Minibinder design against a Paenibacillus DUF1617 family protein

The starting design was a 94-residue helical minibinder that rested three of its helices against a largely helical target, a DUF1617 family protein from Paenibacillus. All structures, and all changes in binding, came from computation rather than experiment.

Target sequence: MKKIKFFIHELEYALLFLYELKLIDYHSRMKTRFIKLLTDRFQQYKEEYLELVKEHAHLDENGEPLLIEDGSHNRYDIKDMDKFKLALIPLLEEEFIIDINEHNQKMIQSVTESILHCGLSFGGQDQFLYESLCSKFEELLEAECSNKSN

Starting design: MSKKKKDDFDDLEEFLKELKKNSKKTDPESEKEIKELLKEAKKKIKELAKTLDKKEFEKEAKLIAADLFIKLESLGNFHEVYTQFHKIIEKYEN

Predicted starting complex, target first:
């Protein structure tokens, strides 16, 4: 089997979950390498997101997106919100695919065990998000079990 | 080259700290606004599920989720809200 897939919009939770997950020794090192992998892709997305905002927002004198006050916080002054939303959806739904091979399989196995057996309690929205994260790694385990029955 | 490698780990920690810092806005007015926006988006999607076919529902529901994400971004990092709504949309497609 072979692949882990993340939509771009799934990377933030995965990063925060792994960053806060307390592990020791080998598992901590493997988690850190996996975080690096996800972070590199998420940072690329953030650059693409800023470029998309610059395309659709009013800009200041320096070419940066103009911020306007909205109550206690600021927001980008988007020219055509419908057009921006239509462009944003495919950006958020881009896929990041990690092929599993002989060079990374031990890292992936370590991360899988660390996520699935983290021993933490979840409620509310976190419960849903944690299950979604788990399902990506459980599919790997189920594929292995099916191929090696008995 | 060694500066690049050292900067990569320092940059990673700083990025993760900033990501965590921005993942929650806790002032009472922002929390109220977030709850109201979530409630309204869920209501709109539920109504669309009753009235639109599968393909039209997916299109319109994703626009609602994207709109919600855009509104919430000014309050913090909320990609996880888009994830949750993406899963809600999948539920109604099946």
């Amino acid at each position: 089997m072979k692949k882990i897939k993340f939509f771009i919009h799934e990377l933030e939770y995965a990063l925060l979950f792994l960053y806060e997950l307390k592990l020791i020794d080998y598992h901590s090192r493997m988690k850190t390498r996996f975080i690096k992998l996800l972070t590199d892709r998420f940072q690329q997305y953030k650059e693409e997101y800023l470029e998309l905002v610059k395309e659709h927002a009013h800009l200041d004198e320096n070419g940066e997106p103009l911020l306007i006050e909205d109550g206690s916080h600021n927001r980008y002054d988007i020219k055509d919100m419908d057009k921006f939303k239509l462009a944003l959806i495919p950006l958020l739904e881009e896929e990041f695919i990690i092929d599993i091979n002989e060079h990374n399989q031990k890292m992936i196995q370590s991360v899988t065990e660390s996520i699935l057996h983290c021993g933490l309690s979840f409620g509310g929205q976190d419960q849903f998000l944690y299950e979604s994260l788990c399902s990506k790694f459980e599919e790997l385990l189920e594929a292995e079990c099916s191929n090696k029955s008995n | 080259m060694s500066k690049k490698k050292k900067d990569d780990f320092d940059d990673l920690e700083e990025f993760l700290k900033e990501l965590k810092k921005n993942s929650k806005k806790t002032d009472p007015e922002s929390e109220k606004e977030i709850k109201e926006l979530l409630k309204e988006a869920k209501k709109k999607i539920k109504e669309l599920a009753k009235t639109l076919d599968k393909k039209e529902f997916e299109k319109e529901a994703k626009l609602i989720a994207a709109d919600l994400f855009i509104k919430l971004e000014s309050l913090g990092n909320f990609h996880e809200v888009y994830t949750q709504f993406h899963k809600i949309i999948e539920k109604y497609e099946n």

On binder helix 1, Leu12, Phe15, Leu16 and Leu19 covered a target surface that included Leu15, Leu16, Tyr19, Ile35, Thr39 and Phe42. Helix 3 ran along the target's Met81 to Glu93 stretch, with salt bridges from binder Lys62 to target Glu93 and from binder Asp67 to target Lys85. From helix 4, His79, Tyr82, Thr83 and His86 gathered around the target's His9. Each mutant was built on and compared with the working design, meaning the best one up to that point.

1. S23R was predicted to leave binding about the same. Ser23, on binder helix 1, had only grazed the target's Leu16, whereas arginine lay against it and reached target Asp126 for a salt bridge. Elsewhere, binder Ser74 lost its contacts with target His73 and Arg75. The gains and losses may have cancelled, or an exposed ion pair may simply have been worth little. The edit was not kept.

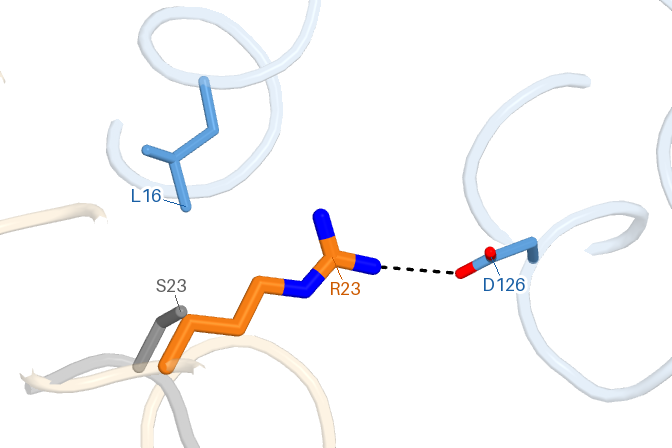
S23R beside target Leu16 and Asp126, with the old side chain in gray, the new one in orange and target residues in blue. Here and below, any dashes link polar atoms that lie close in one sampled model; the text goes by what most predictions agree on, which may be fewer bonds.

2. L19F+E33A was predicted to diminish binding greatly, and both edits were dropped. On binder helix 1, Phe19 kept the leucine's contacts with target Glu12, Leu15 and Leu16 and added Phe42, while Ala33 on helix 2 gave up a faint contact with target His73. Further along helix 1, Glu13 let go of target Tyr19 and Phe15 let go of target Lys46. The larger ring may have nudged the helix out of place, although this pair could not separate the two edits.

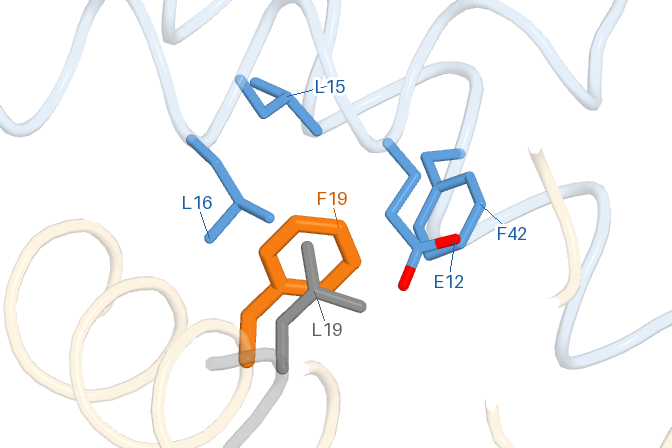
L19F among target Glu12, Leu15, Leu16 and Phe42.

3. For D67L, the prediction was a large drop in binding. Asp67 on binder helix 3 had formed a salt bridge with target Lys85. Leucine still touched that lysine and also reached target Met81, but it could not pair with the charge. Other contacts lapsed too, including binder Ala66 with target Ile89 and the hydrogen bond from binder Asn77 to target Glu12. Extra hydrophobic contact appeared to be a poor trade for the ion pair, so Asp67 stayed.

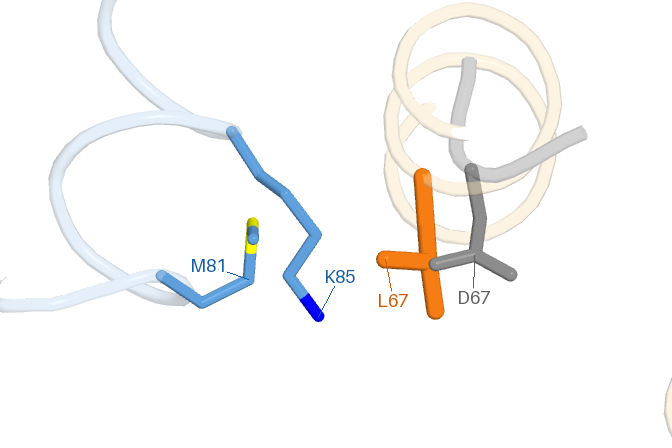
D67L next to target Met81 and Lys85.

4. K62Y+H79K was predicted to diminish binding sharply and was set aside. Tyr62 on binder helix 3 still lay against target Ile89 and Glu93, but without the salt bridge. On helix 4, His79 had fitted among the target's His9, Glu12, Phe42 and Tyr45, hydrogen bonding to Glu12 and Tyr45. Lysine formed a salt bridge with Glu12 and lost the other partners, and nearby binder Asn77 came away from Glu12. A flexible chain probably could not replace a ring that both filled this site and bonded within it, though either edit may have contributed.

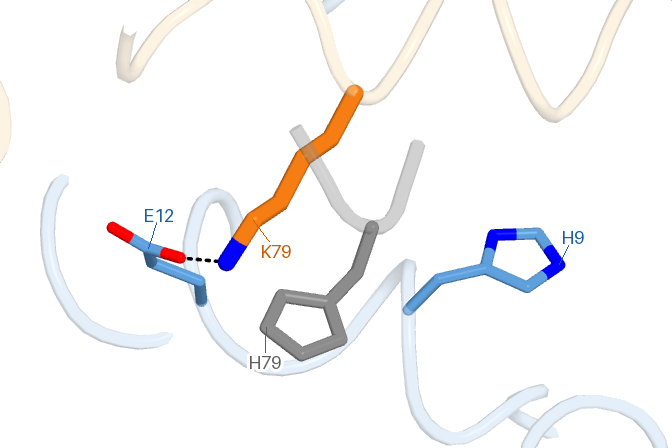
H79K near target His9 and Glu12, with the old binder laid onto the new pose.

5. K17E was predicted to boost binding, and this mutant became the working design. Lys17 on binder helix 1 had hardly touched target Tyr19. Glutamate rested against the ring and formed a hydrogen bond with it, taking over from binder Glu13, one turn away. A carboxylate is a good acceptor for a tyrosine hydroxyl, and position 17 may have offered the better approach. The gain came even though binder Glu80 now sat close to the like charge of target Glu12.

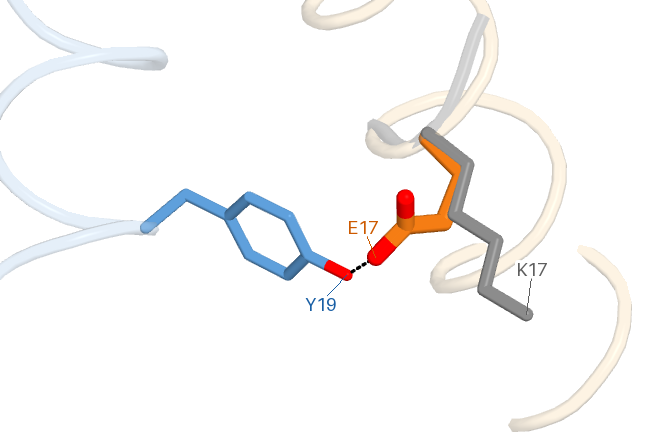
K17E beside target Tyr19.

6. A steep fall in binding was predicted for L19Y, so the leucine was retained. Binder Leu19 had sat against target Glu12, Leu15 and Leu16, but tyrosine held no stable contact with the target. Its helix 1 neighbours loosened as well: Leu12 lost target Lys36, Phe15 lost target Thr39 and Leu16 lost target Leu15. A new hydrogen bond from binder Ser30 to target Ser72 did not make up for this. Together with the earlier phenylalanine mutant, this suggested that the site had too little room for an aromatic ring.

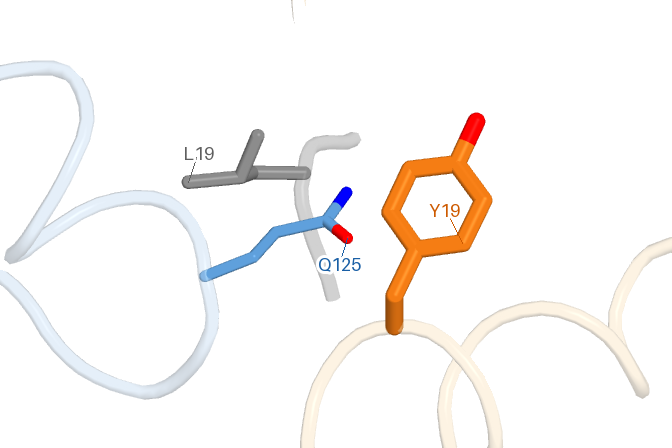
L19Y with target Gln125, showing the old binder laid onto the new pose.

7. L63F+F69H, both on binder helix 3, was predicted to diminish binding by a wide margin. Phe63 kept the contacts with target Lys85, Leu86 and Ile89 and added Asp82. His69 stayed against target Leu88 and Leu92 and hydrogen bonded to target Tyr45, while binder His79 lost its own bond to Tyr45 and its contact with target Phe42. A polar ring beside leucines, competing for the partner of His79, was a plausible cause, but the added bulk at 63 could not be ruled out. Neither edit was kept.

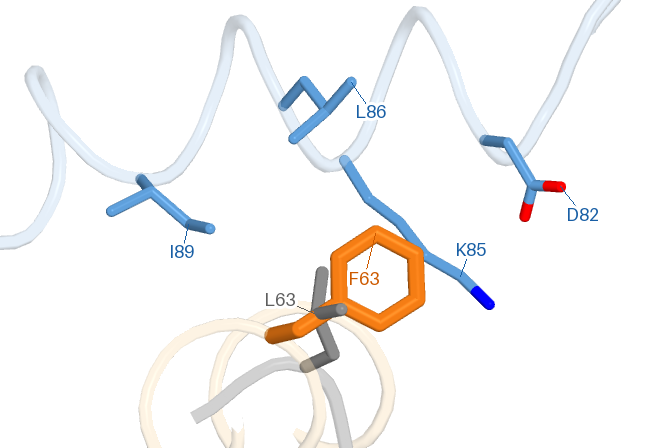
L63F against target Asp82, Lys85, Leu86 and Ile89.

8. With E33Y+L38T, predicted binding rose, and both edits entered the working design. Neither of these binder helix 2 positions had been in steady contact with the target. Tyr33 now leaned on target His73, a pairing that suits two rings, while Thr38 remained away from the interface. The new contact may have explained the gain, but an effect of Thr38 on the binder's own fold was also possible.

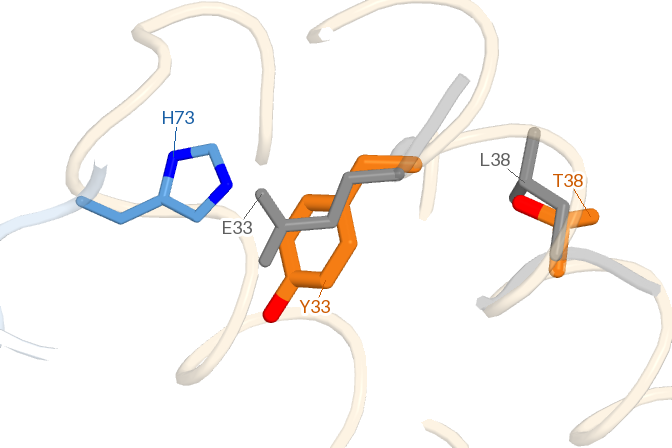
E33Y+L38T, with target His73.

9. K4G made no appreciable difference to predicted binding and was not adopted. Position 4 lay in the loop at the binder's N-terminus, where neither lysine nor glycine made lasting contact with the target. Removing the side chain therefore took nothing from the interface.

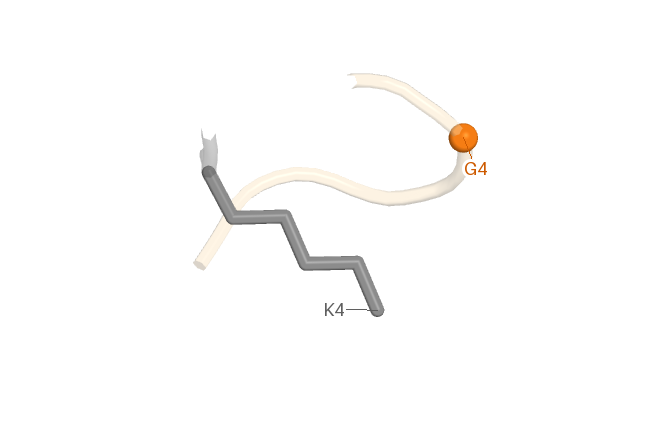
K4G with the old binder laid onto the new pose and no target residue close enough to be drawn.

10. E13Q+A66D was predicted to diminish binding severely and was discarded. The mutant could not be placed on the target with any confidence, so its contacts could not be read. In the working design, Glu13 on helix 1 only brushed target Tyr19, while Ala66 on helix 3 sat against target Lys85 and Ile89. Forcing a carboxylate into that close, partly hydrophobic spot seemed the likelier problem, although neither edit was tried alone.

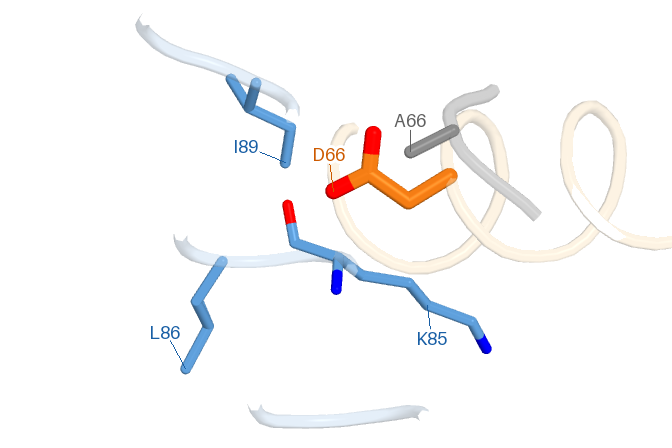
A66D near target Lys85, Leu86 and Ile89, with the mutant laid onto the earlier design's pose.

11. Predicted binding was essentially unchanged by E29L. On binder helix 2, neither the glutamate nor the leucine engaged the target steadily, so the added hydrophobic surface found no partner there. The working design kept Glu29.

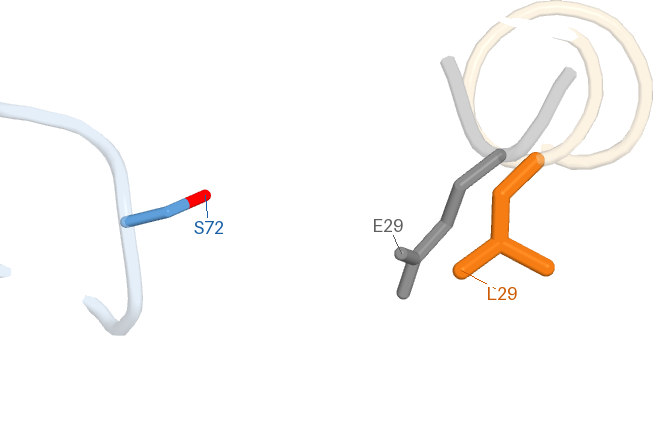
E29L in the vicinity of target Ser72.

12. D8E+K62Q was predicted to diminish binding, and the pair was left out. Either acid at position 8 on binder helix 1 just skimmed target Lys36. On helix 3, Gln62 kept the contact with target Ile89 but turned the salt bridge to target Glu93 into a neutral hydrogen bond. The hydrogen bonds from binder Glu73 to target Tyr49 and from binder Gln84 to target Gln125 also disappeared. Both mutants that removed the charge at 62 fared worse, which pointed to a role for the lysine, though each carried a second edit.

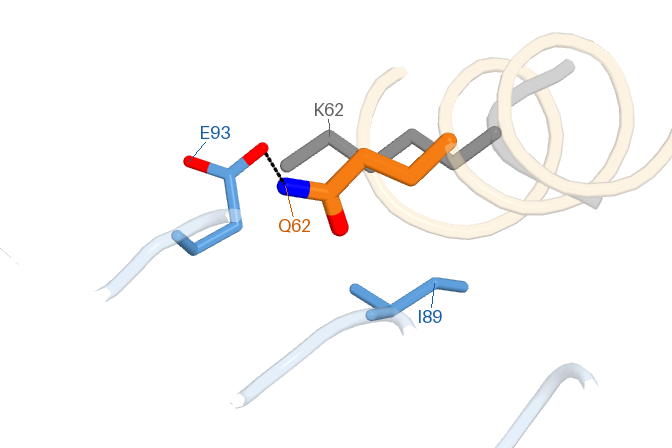
K62Q beside target Ile89 and Glu93.

13. L16R+S23V lowered predicted binding and was not carried forward. Leu16 on binder helix 1 had nestled among target Leu15, Tyr19 and Ile35. Arginine kept only Tyr19, bonding to its backbone, while Val23 made contact with target Leu16. The helix appeared to shift: binder Leu12 left target Ile35 and Lys36, and binder Phe15 traded target Lys46 for Leu15 and Tyr19. Placing a charge in a hydrophobic patch probably cost more than the new contacts returned, but the valine's share was unknown.

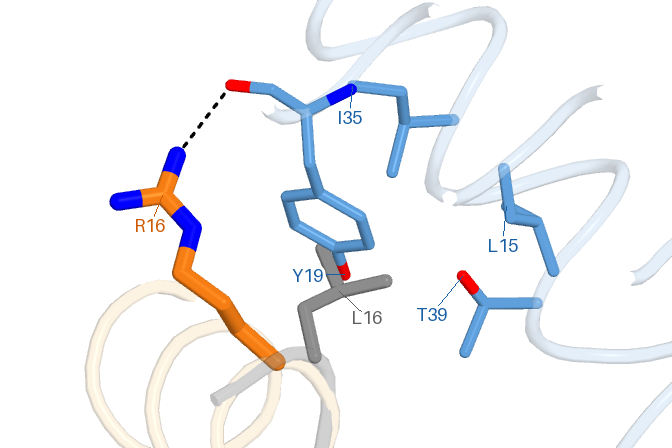
L16R with target Leu15, Tyr19, Ile35 and Thr39.

14. S30N+E73H was predicted to boost binding, and both edits joined the working design. Position 30 on binder helix 2 had no steady target contact before or after. On helix 3, Glu73 had hydrogen bonded to target Tyr49 and touched target Tyr76, whereas histidine simply lay against Tyr49. Binder Leu19 also picked up target Phe42. Ring-to-ring contact may have suited Tyr49, but the contacts did not clearly explain the gain or show which edit produced it.

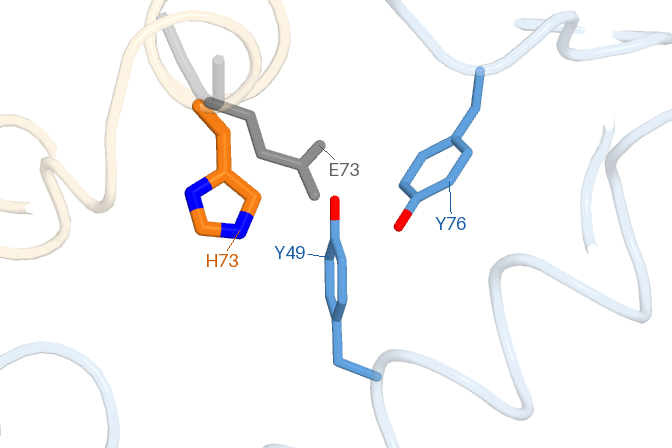
E73H next to target Tyr49 and Tyr76.

15. For F9D+Q84I, binding was predicted to diminish substantially, and the working design stood. Phe9 on binder helix 1 had rested on target Thr32, and aspartate swapped this for a salt bridge with target Lys36. On helix 4, Ile84 lost the glutamine's light contacts with target Gln125 and Leu129. Binder Asn77 also separated from target Glu12, and binder His79 from target His9. The new ion pair apparently could not offset these losses, which could have stemmed from either edit.

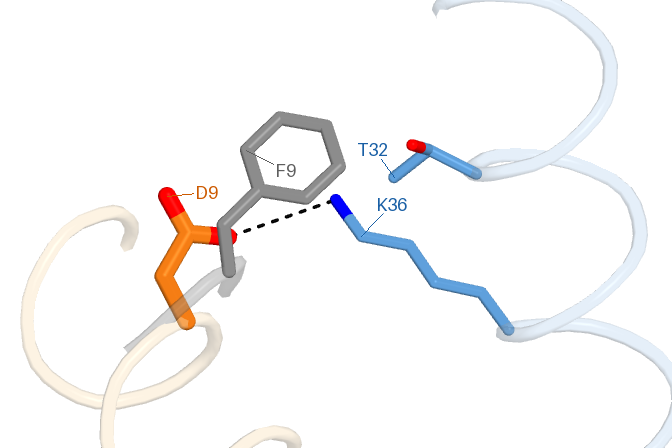
F9D near target Thr32 and Lys36.

The best design overall was the one from mutant 14, carrying K17E+S30N+E33Y+L38T+E73H. It was predicted to bind far better than the starting design, with a confidently modelled interface, although Tyr33 was no longer among its steady contacts.

Final design: MSKKKKDDFDDLEEFLEELKKNSKKTDPENEKYIKELTKEAKKKIKELAKTLDKKEFEKEAKLIAADLFIKLHSLGNFHEVYTQFHKIIEKYEN

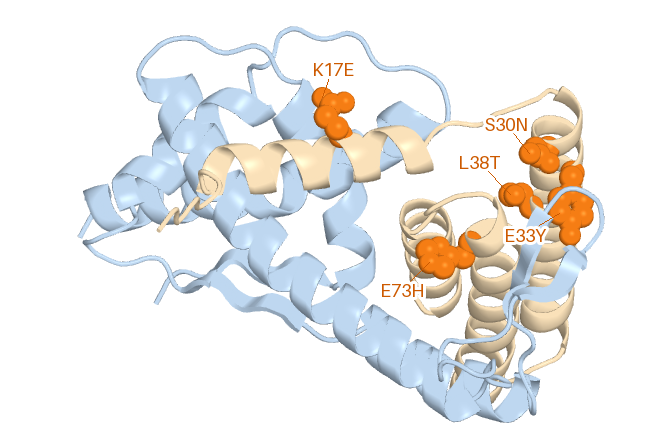
The final complex, with the target in pale blue, the binder in pale orange and the side chains that differ from the start as orange spheres.

The predictions favored a binder that kept its hydrophobic faces intact. On helix 1, that meant Phe9, Leu12, Phe15, Leu16 and Leu19, with an aliphatic side chain at 19, plus Glu17 to bond with target Tyr19. On helix 3, it meant Leu63, a small Ala66, Phe69 and Ile70, alongside Lys62 facing target Glu93 and Asp67 facing target Lys85. Binder Asn77 and His79 held target Glu12, while Tyr82, Thr83 and His86 surrounded target His9. Rings at binder positions 33 and 73 accompanied gains, though only in paired edits.

The predictions argued against aromatic bulk at binder position 19 and against replacing Asp67 with a hydrophobic residue. Less certainly, since these edits came in pairs, they disfavored a charge at 9, 16 or 66, a larger residue at 63, a polar ring at 69, and the loss of Lys62 or His79. No new salt bridge or hydrogen bond was predicted to pay off when it came at the expense of the hydrophobic fit on helix 1.